A loop tryptophan marks one end of the binding site on the target, a tyrosine-specific protein phosphatase domain-containing protein from Micrococcales. The binder is a 70-residue miniprotein. All structures and changes in binding described here come from computation, with no measurement behind them.

Target sequence: MTDTALYAPSWVDKSLLPTELVTMIAPGLYQGGTADDAWLGAATTRRDRDDTSDFDAVVTLFAWALPCSWGVEELRYGFPDAHPDLADMTRVVAAARWAHERWSAGDRVLIRCQAGLNRSGLVTVLVLMLSGRTAHDAIRLVREHRSAYALFNPDFVDWLVDRAPAALASDVVPG

Starting binder sequence: MKEIVERLLKQLAKTSEYEKFKDLEPLQVISFFDDDGNMITVLVGKTKDDEIYFLVYDEDLKFINAFPAE

Predicted starting complex, target first:
């Protein structure tokens, strides 16, 4: 997969970065960053919890994120924004299935990481693929709504195109 | 969150712990993966005595254990 439209720009342009902490990707499905860790390194004011009260269910992919608001169902799996080999992709897929199930049931679902670009983009694309979209179309939707720079990690893009279809088709029974 | 809490309390009702926690005020439900990759779900709630408890469930939502936060 070498389509240049599939990959984000290779350099950082601040005009391409998202202007909002959280963005709606599809009705009821949101992608975002973490307020207590700015994607340019700026810190937020001290508090015990992030304000996630607009959502019913949240996937948190950044290990250092503050807990969600009370009354929110949360799944946490932090992994590095790096090559997929440094993560447990079975857990990443399980997080996507967890989110997809709740979104399909009518919940407002937030998928968040540190900057709200790569890890949250990866899981959001997987959720969209579980709903029948191709990897290419799902990546396009994420970039259209979140930022043209979303999923700038090319290793995640490669994994989504080359490996995700088989991973999502796998019928692995836990435990 | 109401649906998952209802499921977790129904599973608790199959155990001897139900009477202690049936009136628990649910505060949060948090899920994560154990070292083997199995999902663990924790219901965080407050008793009538204002004690915070963690009710722990396995990936099949079978009740494992409860313990106080303090």
């Amino acid at each position: 997969m070498t389509d240049t439209a599939l990959y984000a720009p290779s350099w950082v342009d601040k005009s391409l970065l998202p202007t909002e902490l959280v963005t709606m990707i599809a009705p009821g499905l949101y992608q975002g960053g973490t307020a207590d860790d700015a994607w340019l390194g700026a810190a937020t004011t001290r508090r015990d919890r992030d304000d996630t009260s607009d959502f019913d269910a949240v996937v948190t992919l950044f290990a250092w994120a503050l807990p969600c608001s009370w009354g929110v169902e949360e799944l946490r799996y932090g992994f590095p924004d790096a090559h997929p080999d440094l993560a447990d992709m079975t857990r990443v897929v399980a997080a996507a299935r967890w989110a997809h199930e709740r979104w399909s049931a009518g919940d407002r679902v937030l998928i968040r990481c540190q900057a709200g670009l790569n890890r949250s983009g990866l899981v959001t694309v997987l959720v969209l693929m579980l709903s029948g979209r191709t990897a290419h179309d799902a990546i396009r939707l994420v970039r259209e709504h979140r930022s043209a720079y979303a999923l700038f990690n090319p290793d995640f893009v490669d994994w989504l195109v080359d490996r995700a279809p088989a991973a999502l088709a796998s019928d692995v029974v836990p435990g | 969150m109401k649906e998952i809490v209802e499921r977790l309390l129904k599973q608790l009702a199959k155990t001897s712990e139900y009477e202690k926690f049936k009136d628990l005020e649910p505060l949060q439900v948090i899920s994560f993966f154990d070292d083997d990759g199995n999902m663990i779900t924790v219901l965080v709630g407050k008793t009538k005595d204002d004690e915070i408890y963690f009710l722990v469930y396995d990936e099949d939502l079978k009740f494992i254990n409860a313990f106080p936060a303090e």

The binder's first strand pairs with a target strand, forming backbone hydrogen bonds from Leu27 to target Gly71, Val29 to Glu74, and Ser31 to Glu74 and Arg76. At one end, binder Leu27 and Gln28 meet the tryptophan, Trp70. At the other, binder Phe33 and Met39 lie where the target's strands meet a helix. Each variant is built on and compared with the incumbent, the best design so far.

The L27I+F33M variant's predicted affinity sinks far below that of the starting design. Ile27 only grazes target Trp70 and loses the backbone bond to Gly71. Met33 keeps target Tyr77 and Arg91 but gives up Leu75 and Ala94. Both ends of the strand lose contact, so either substitution could be responsible.

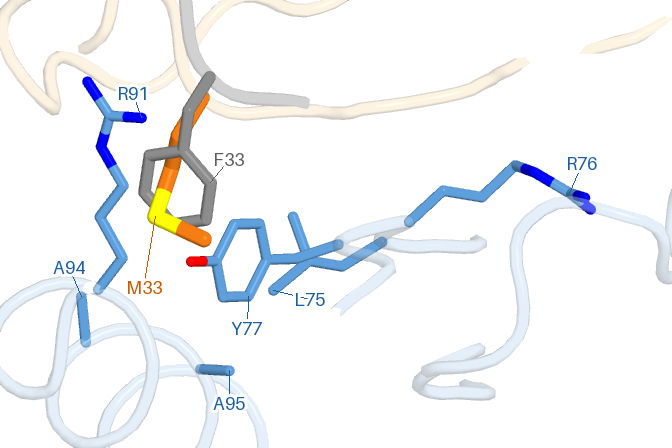
F33M near target Leu75, Tyr77, Arg91 and Ala94, with the old side chain gray, the new one orange and target residues blue. Each close-up shows one of several predicted models, with close polar atoms joined by dashes; the text counts only contacts that most of the models share.

Q28S+N38K renders the binder stickier toward the target in the model. Ser28 still rests against target Trp70 but lacks the hydrogen bond that glutamine made to Arg49. Position 38, on the binder's second strand, has no steady target contact before or after. The contacts do not explain the gain, and neither substitution is tested alone. Both are carried forward in the new incumbent.

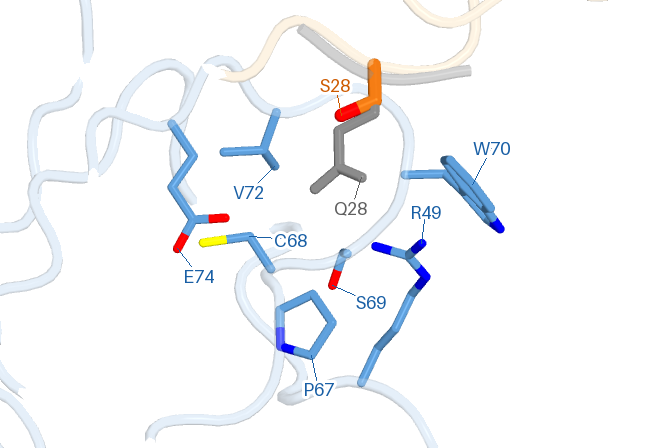
Q28S with target Arg49, Trp70 and Val72.

For L27Q+D34A, computed binding is much weaker than the incumbent's. Gln27 stays against target Trp70 but loses the backbone bond to Gly71, which may loosen that end of the strand pairing. Ala34 retains aspartate's backbone bond to target Arg91, although removing a negative charge near an arginine could also cost something.

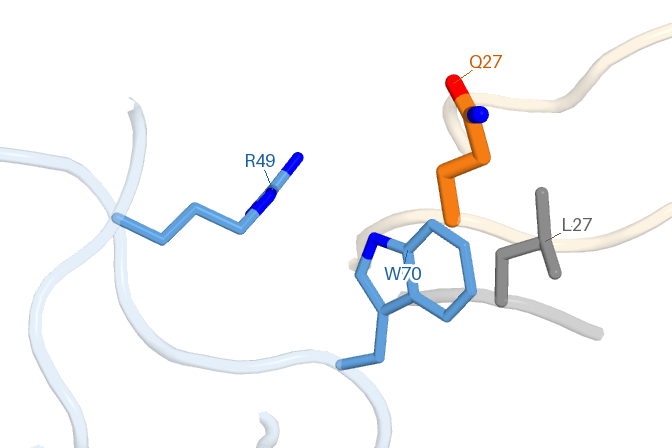
L27Q with target Arg49 and Trp70.

The M1F+I30V variant's affinity probably falls below the incumbent's. At the binder's N-terminus, Phe1 adds target Val72 to the existing Gly71 contact. On the first strand, Val30 rests against target Arg76, whereas isoleucine only brushed Glu74. These added contacts leave the decline unexplained.

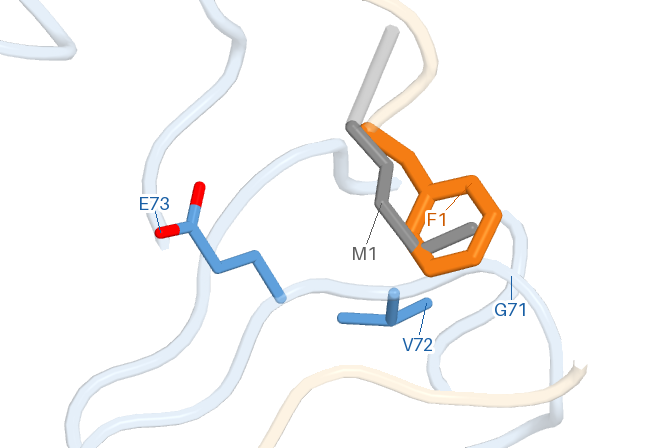
M1F with target Gly71, Val72 and Glu73.

M1E+F33W is predicted to make the binder far less sticky. Glu1 loses its hold on target Gly71. Trp33 keeps all of phenylalanine's partners and adds target Ala95, but binder Met39 loses Leu75 and Trp98. The larger ring may crowd out its neighbor, though its effect cannot be separated from that of Glu1.

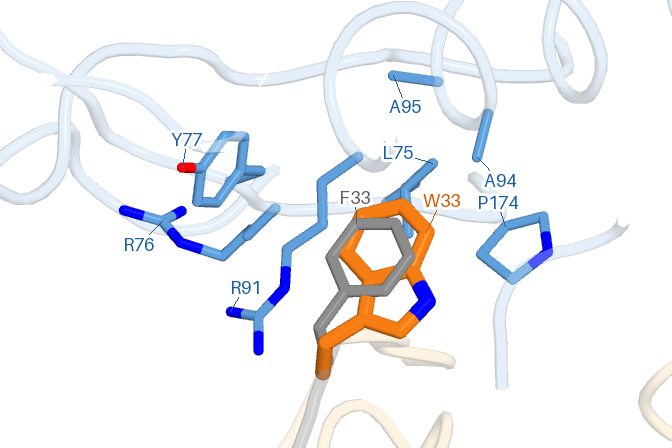
F33W with target Leu75, Tyr77, Arg91, Ala94 and Ala95.

With V29M+M39F, expected binding is much weaker than the incumbent's, and the model cannot place the binder reliably. Val29 had lain against target Glu73 while pairing with Glu74, and Met39 had touched Leu75 and Trp98. Losing a strand-favoring valine or introducing a rigid ring could each spoil the fit, but no dependable contacts are available to check this.

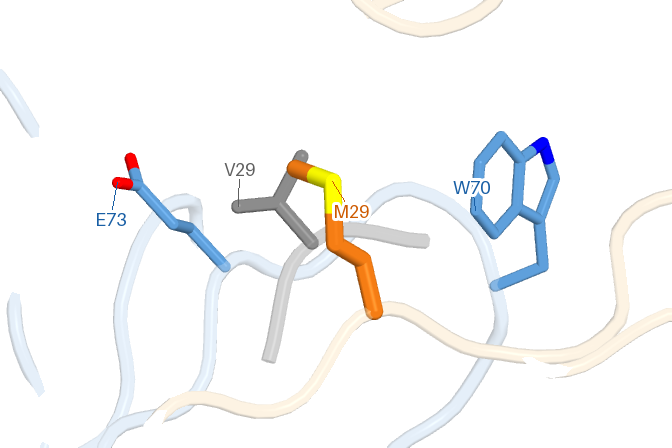
V29M with target Trp70 and Glu73.

The E3R variant's predicted affinity rises above the incumbent's. Glu3, in the binder's first helix, barely reached target Ala105, whereas Arg3 forms a salt bridge with Asp107 on a nearby loop. Replacing a like charge with an opposite one plausibly explains the gain. E3R joins Q28S and N38K in the incumbent.

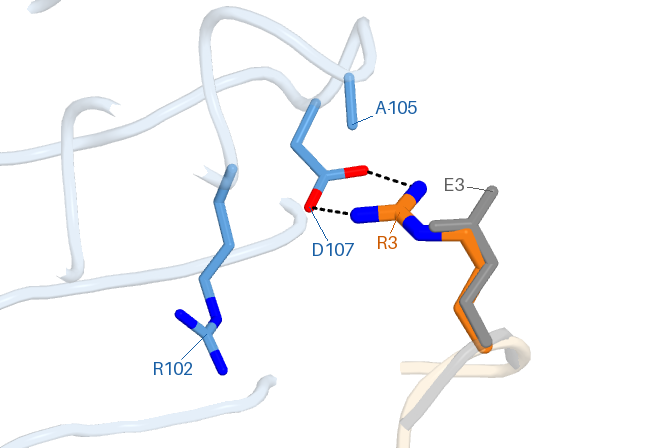
E3R with target Arg102, Ala105 and Asp107.

L27D leaves the binder less sticky in the model. Asp27 preserves both the contact with target Trp70 and the backbone bond to Gly71, so no lost contact accounts for the result. A carboxylate may be costly to shield from water beside an aromatic ring, and aspartate is also a poor strand former.

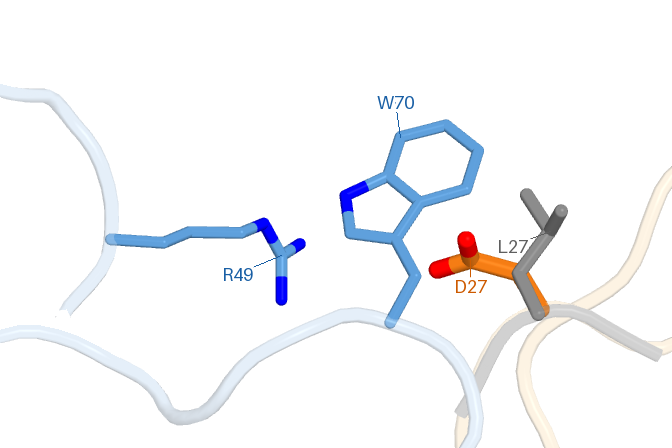
L27D with target Arg49 and Trp70.

For R3K+I4N, computed binding is weaker than the incumbent's. Lys3 keeps the positive charge but makes no steady target contact, suggesting that arginine's longer reach and forked tip matter for bridging to Asp107. Asn4, in the same helix, retains isoleucine's contact with target Glu73 and adds a hydrogen bond to it, without rescuing the variant.

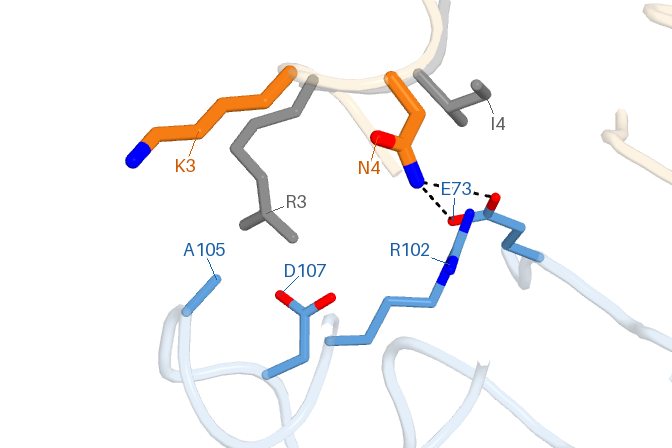
R3K+I4N with target Glu73, Arg102, Ala105 and Asp107.

The F33V+M39Q variant's predicted affinity drops far below the incumbent's, and no trustworthy binding arrangement emerges. Phe33 and Met39 had together covered target Leu75, Tyr77, Arg91, Ala94 and Trp98. Shrinking one and making the other polar probably leaves this largely hydrophobic patch poorly matched.

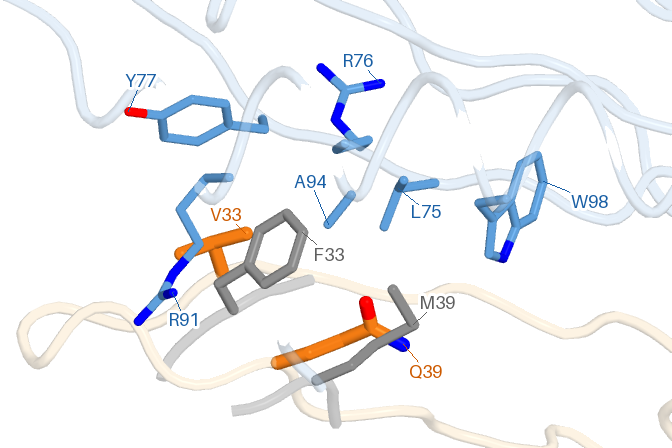
F33V+M39Q with target Leu75, Tyr77, Arg91, Ala94 and Trp98.

L27A makes the binder about as sticky as before in the model, and the incumbent stands. Alanine keeps the contact with target Trp70 and the backbone bond to Gly71. Leucine's bulk therefore seems dispensable, and the earlier decline with aspartate more likely reflects charge or backbone preference than small size.

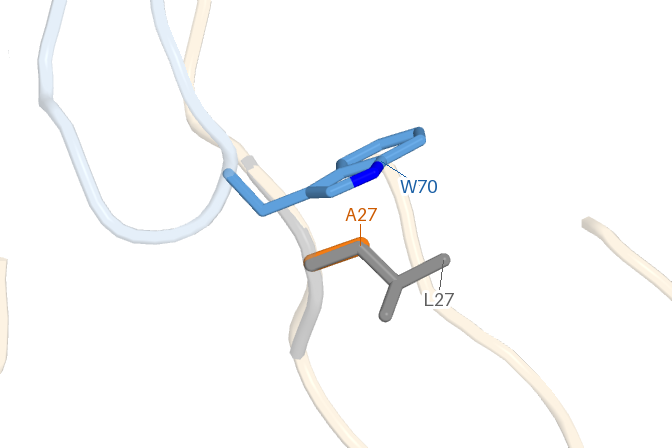
L27A with target Trp70.

With S28G+D34N, expected binding is on par with the incumbent's, and neither substitution is kept. Gly28 only skims target Trp70, Gly71 and Val72, while binder Val44 comes to rest against Trp70, perhaps compensating. Asn34 maintains the backbone bond to target Arg91, which needs no charged side chain.

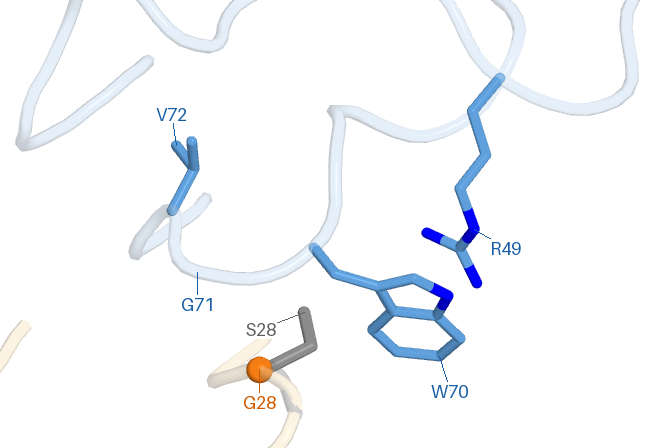
S28G with target Arg49, Trp70, Gly71 and Val72.

The F33E+V44M variant's predicted affinity sinks far below the incumbent's. Glu33 trades phenylalanine's broad packing for a salt bridge with target Arg91. Binder Asp34 and Asp35 lose their backbone bonds to that arginine, which engages Gly37 and Met39 instead, and Met39 leaves target Leu75. On the second strand, Met44 meets target Trp70 more fully than valine did. The new contacts apparently cannot make up for the disturbed hydrophobic patch.

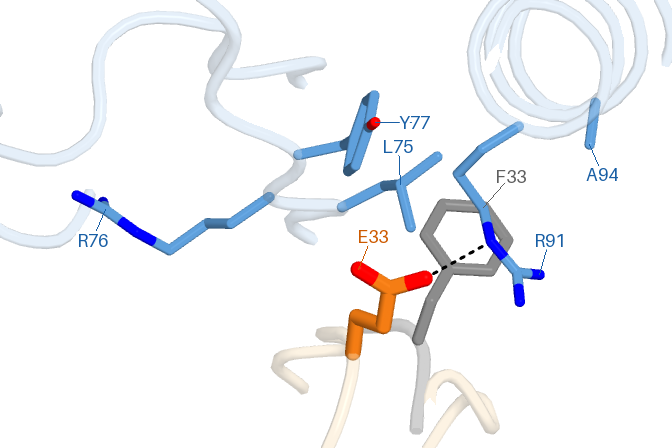
F33E with target Leu75, Tyr77, Arg91 and Ala94.

I4P+V29I renders the binder less sticky in the model and shifts its position on the target. Pro4 adds target Asp56 to the Glu73 contact, and Ile29 adds Gly71 and Val72 while staying paired with Glu74. However, binder Met1 leaves Gly71, and Asp35 loses its bond to Arg91. Proline may distort the first helix, although the bulkier isoleucine could also drive the shift.

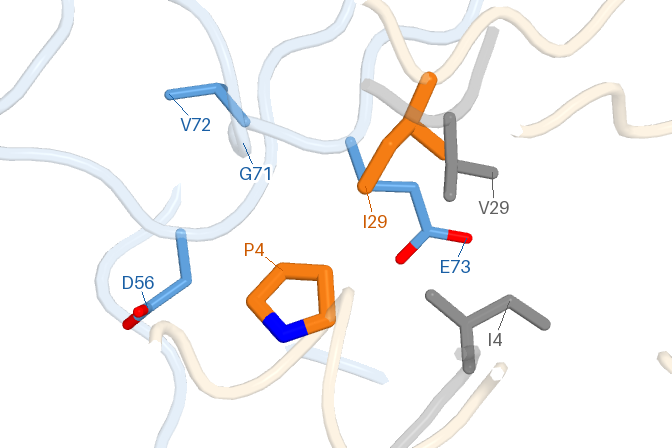
I4P+V29I with target Asp56, Gly71, Val72 and Glu73.

For I30P, computed binding is far weaker than the incumbent's. Both residues make only glancing contact with target Glu74 and Arg76, so the contacts offer no explanation. Proline lacks an amide hydrogen and restricts the backbone, so it probably destabilizes the strand between Val29 and Ser31, both of which pair with the target.

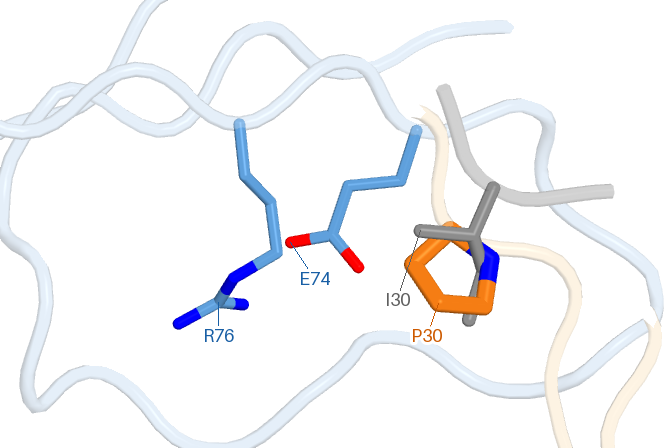
I30P with target Glu74 and Arg76.

The R3Q+L27I variant's affinity probably falls below the incumbent's. Neutral Gln3 loses the salt bridge to target Asp107 and finds no steady partner. Ile27 here keeps both the Trp70 contact and the Gly71 backbone bond, making the lost bridge the likelier cause.

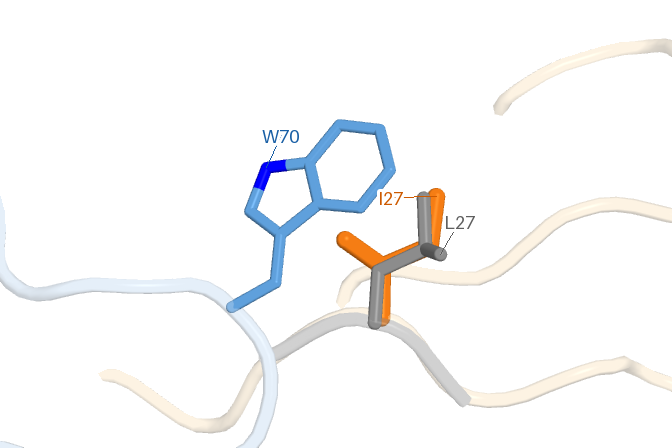
L27I with target Trp70.

F33M alone is predicted to make the binder less sticky. Met33 again keeps target Tyr77 and Arg91 while losing Leu75 and Ala94, and binder Met39 loses Trp98. Hydrophobicity alone appears insufficient, as a flexible chain covers this surface less fully than a flat ring.

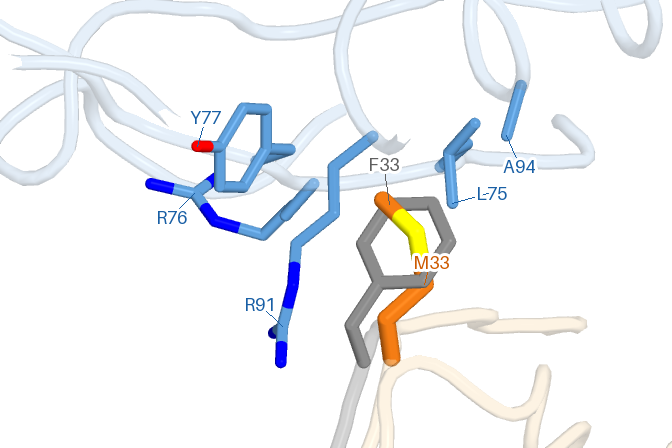
F33M with target Leu75, Tyr77, Arg91 and Ala94.

The best design overall carries E3R+Q28S+N38K. Its modelled interface is confident, and its predicted binding is far stronger than that of the starting design.

Final binder sequence: MKRIVERLLKQLAKTSEYEKFKDLEPLSVISFFDDDGKMITVLVGKTKDDEIYFLVYDEDLKFINAFPAE

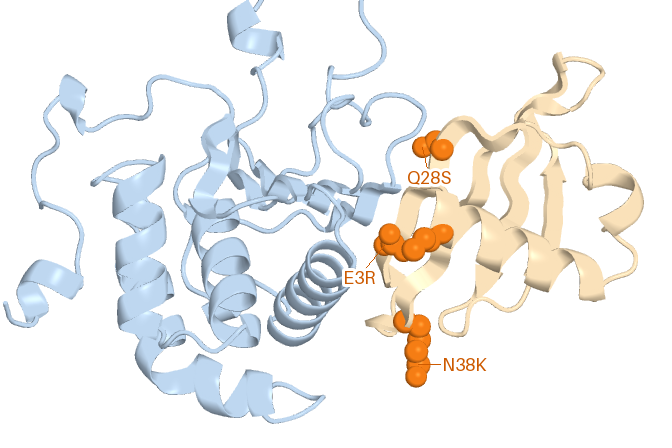
The final complex, with the target pale blue, the binder pale orange and side chains that differ from the start as orange spheres.

The predictions favor a binder that pairs an intact strand with target Gly71, Glu74 and Arg76 through positions 27, 29 and 31, and reaches Arg91 through the backbone at 34 and 35. They favor phenylalanine at 33 against target Leu75, Tyr77, Arg91 and Ala94, with methionine at 39 against Leu75 and Trp98. Every variant altering either residue fares worse, although only F33M is tested alone. Position 3 is best served by arginine, which bridges to target Asp107 where lysine and glutamine do not. Near target Trp70, leucine or alanine suits position 27, and serine at 28 is favored in combination with lysine at 38. The computed outcomes argue against aspartate at 27, proline within the pairing strand, and gaining a salt bridge or extra contacts at the expense of the hydrophobic patch.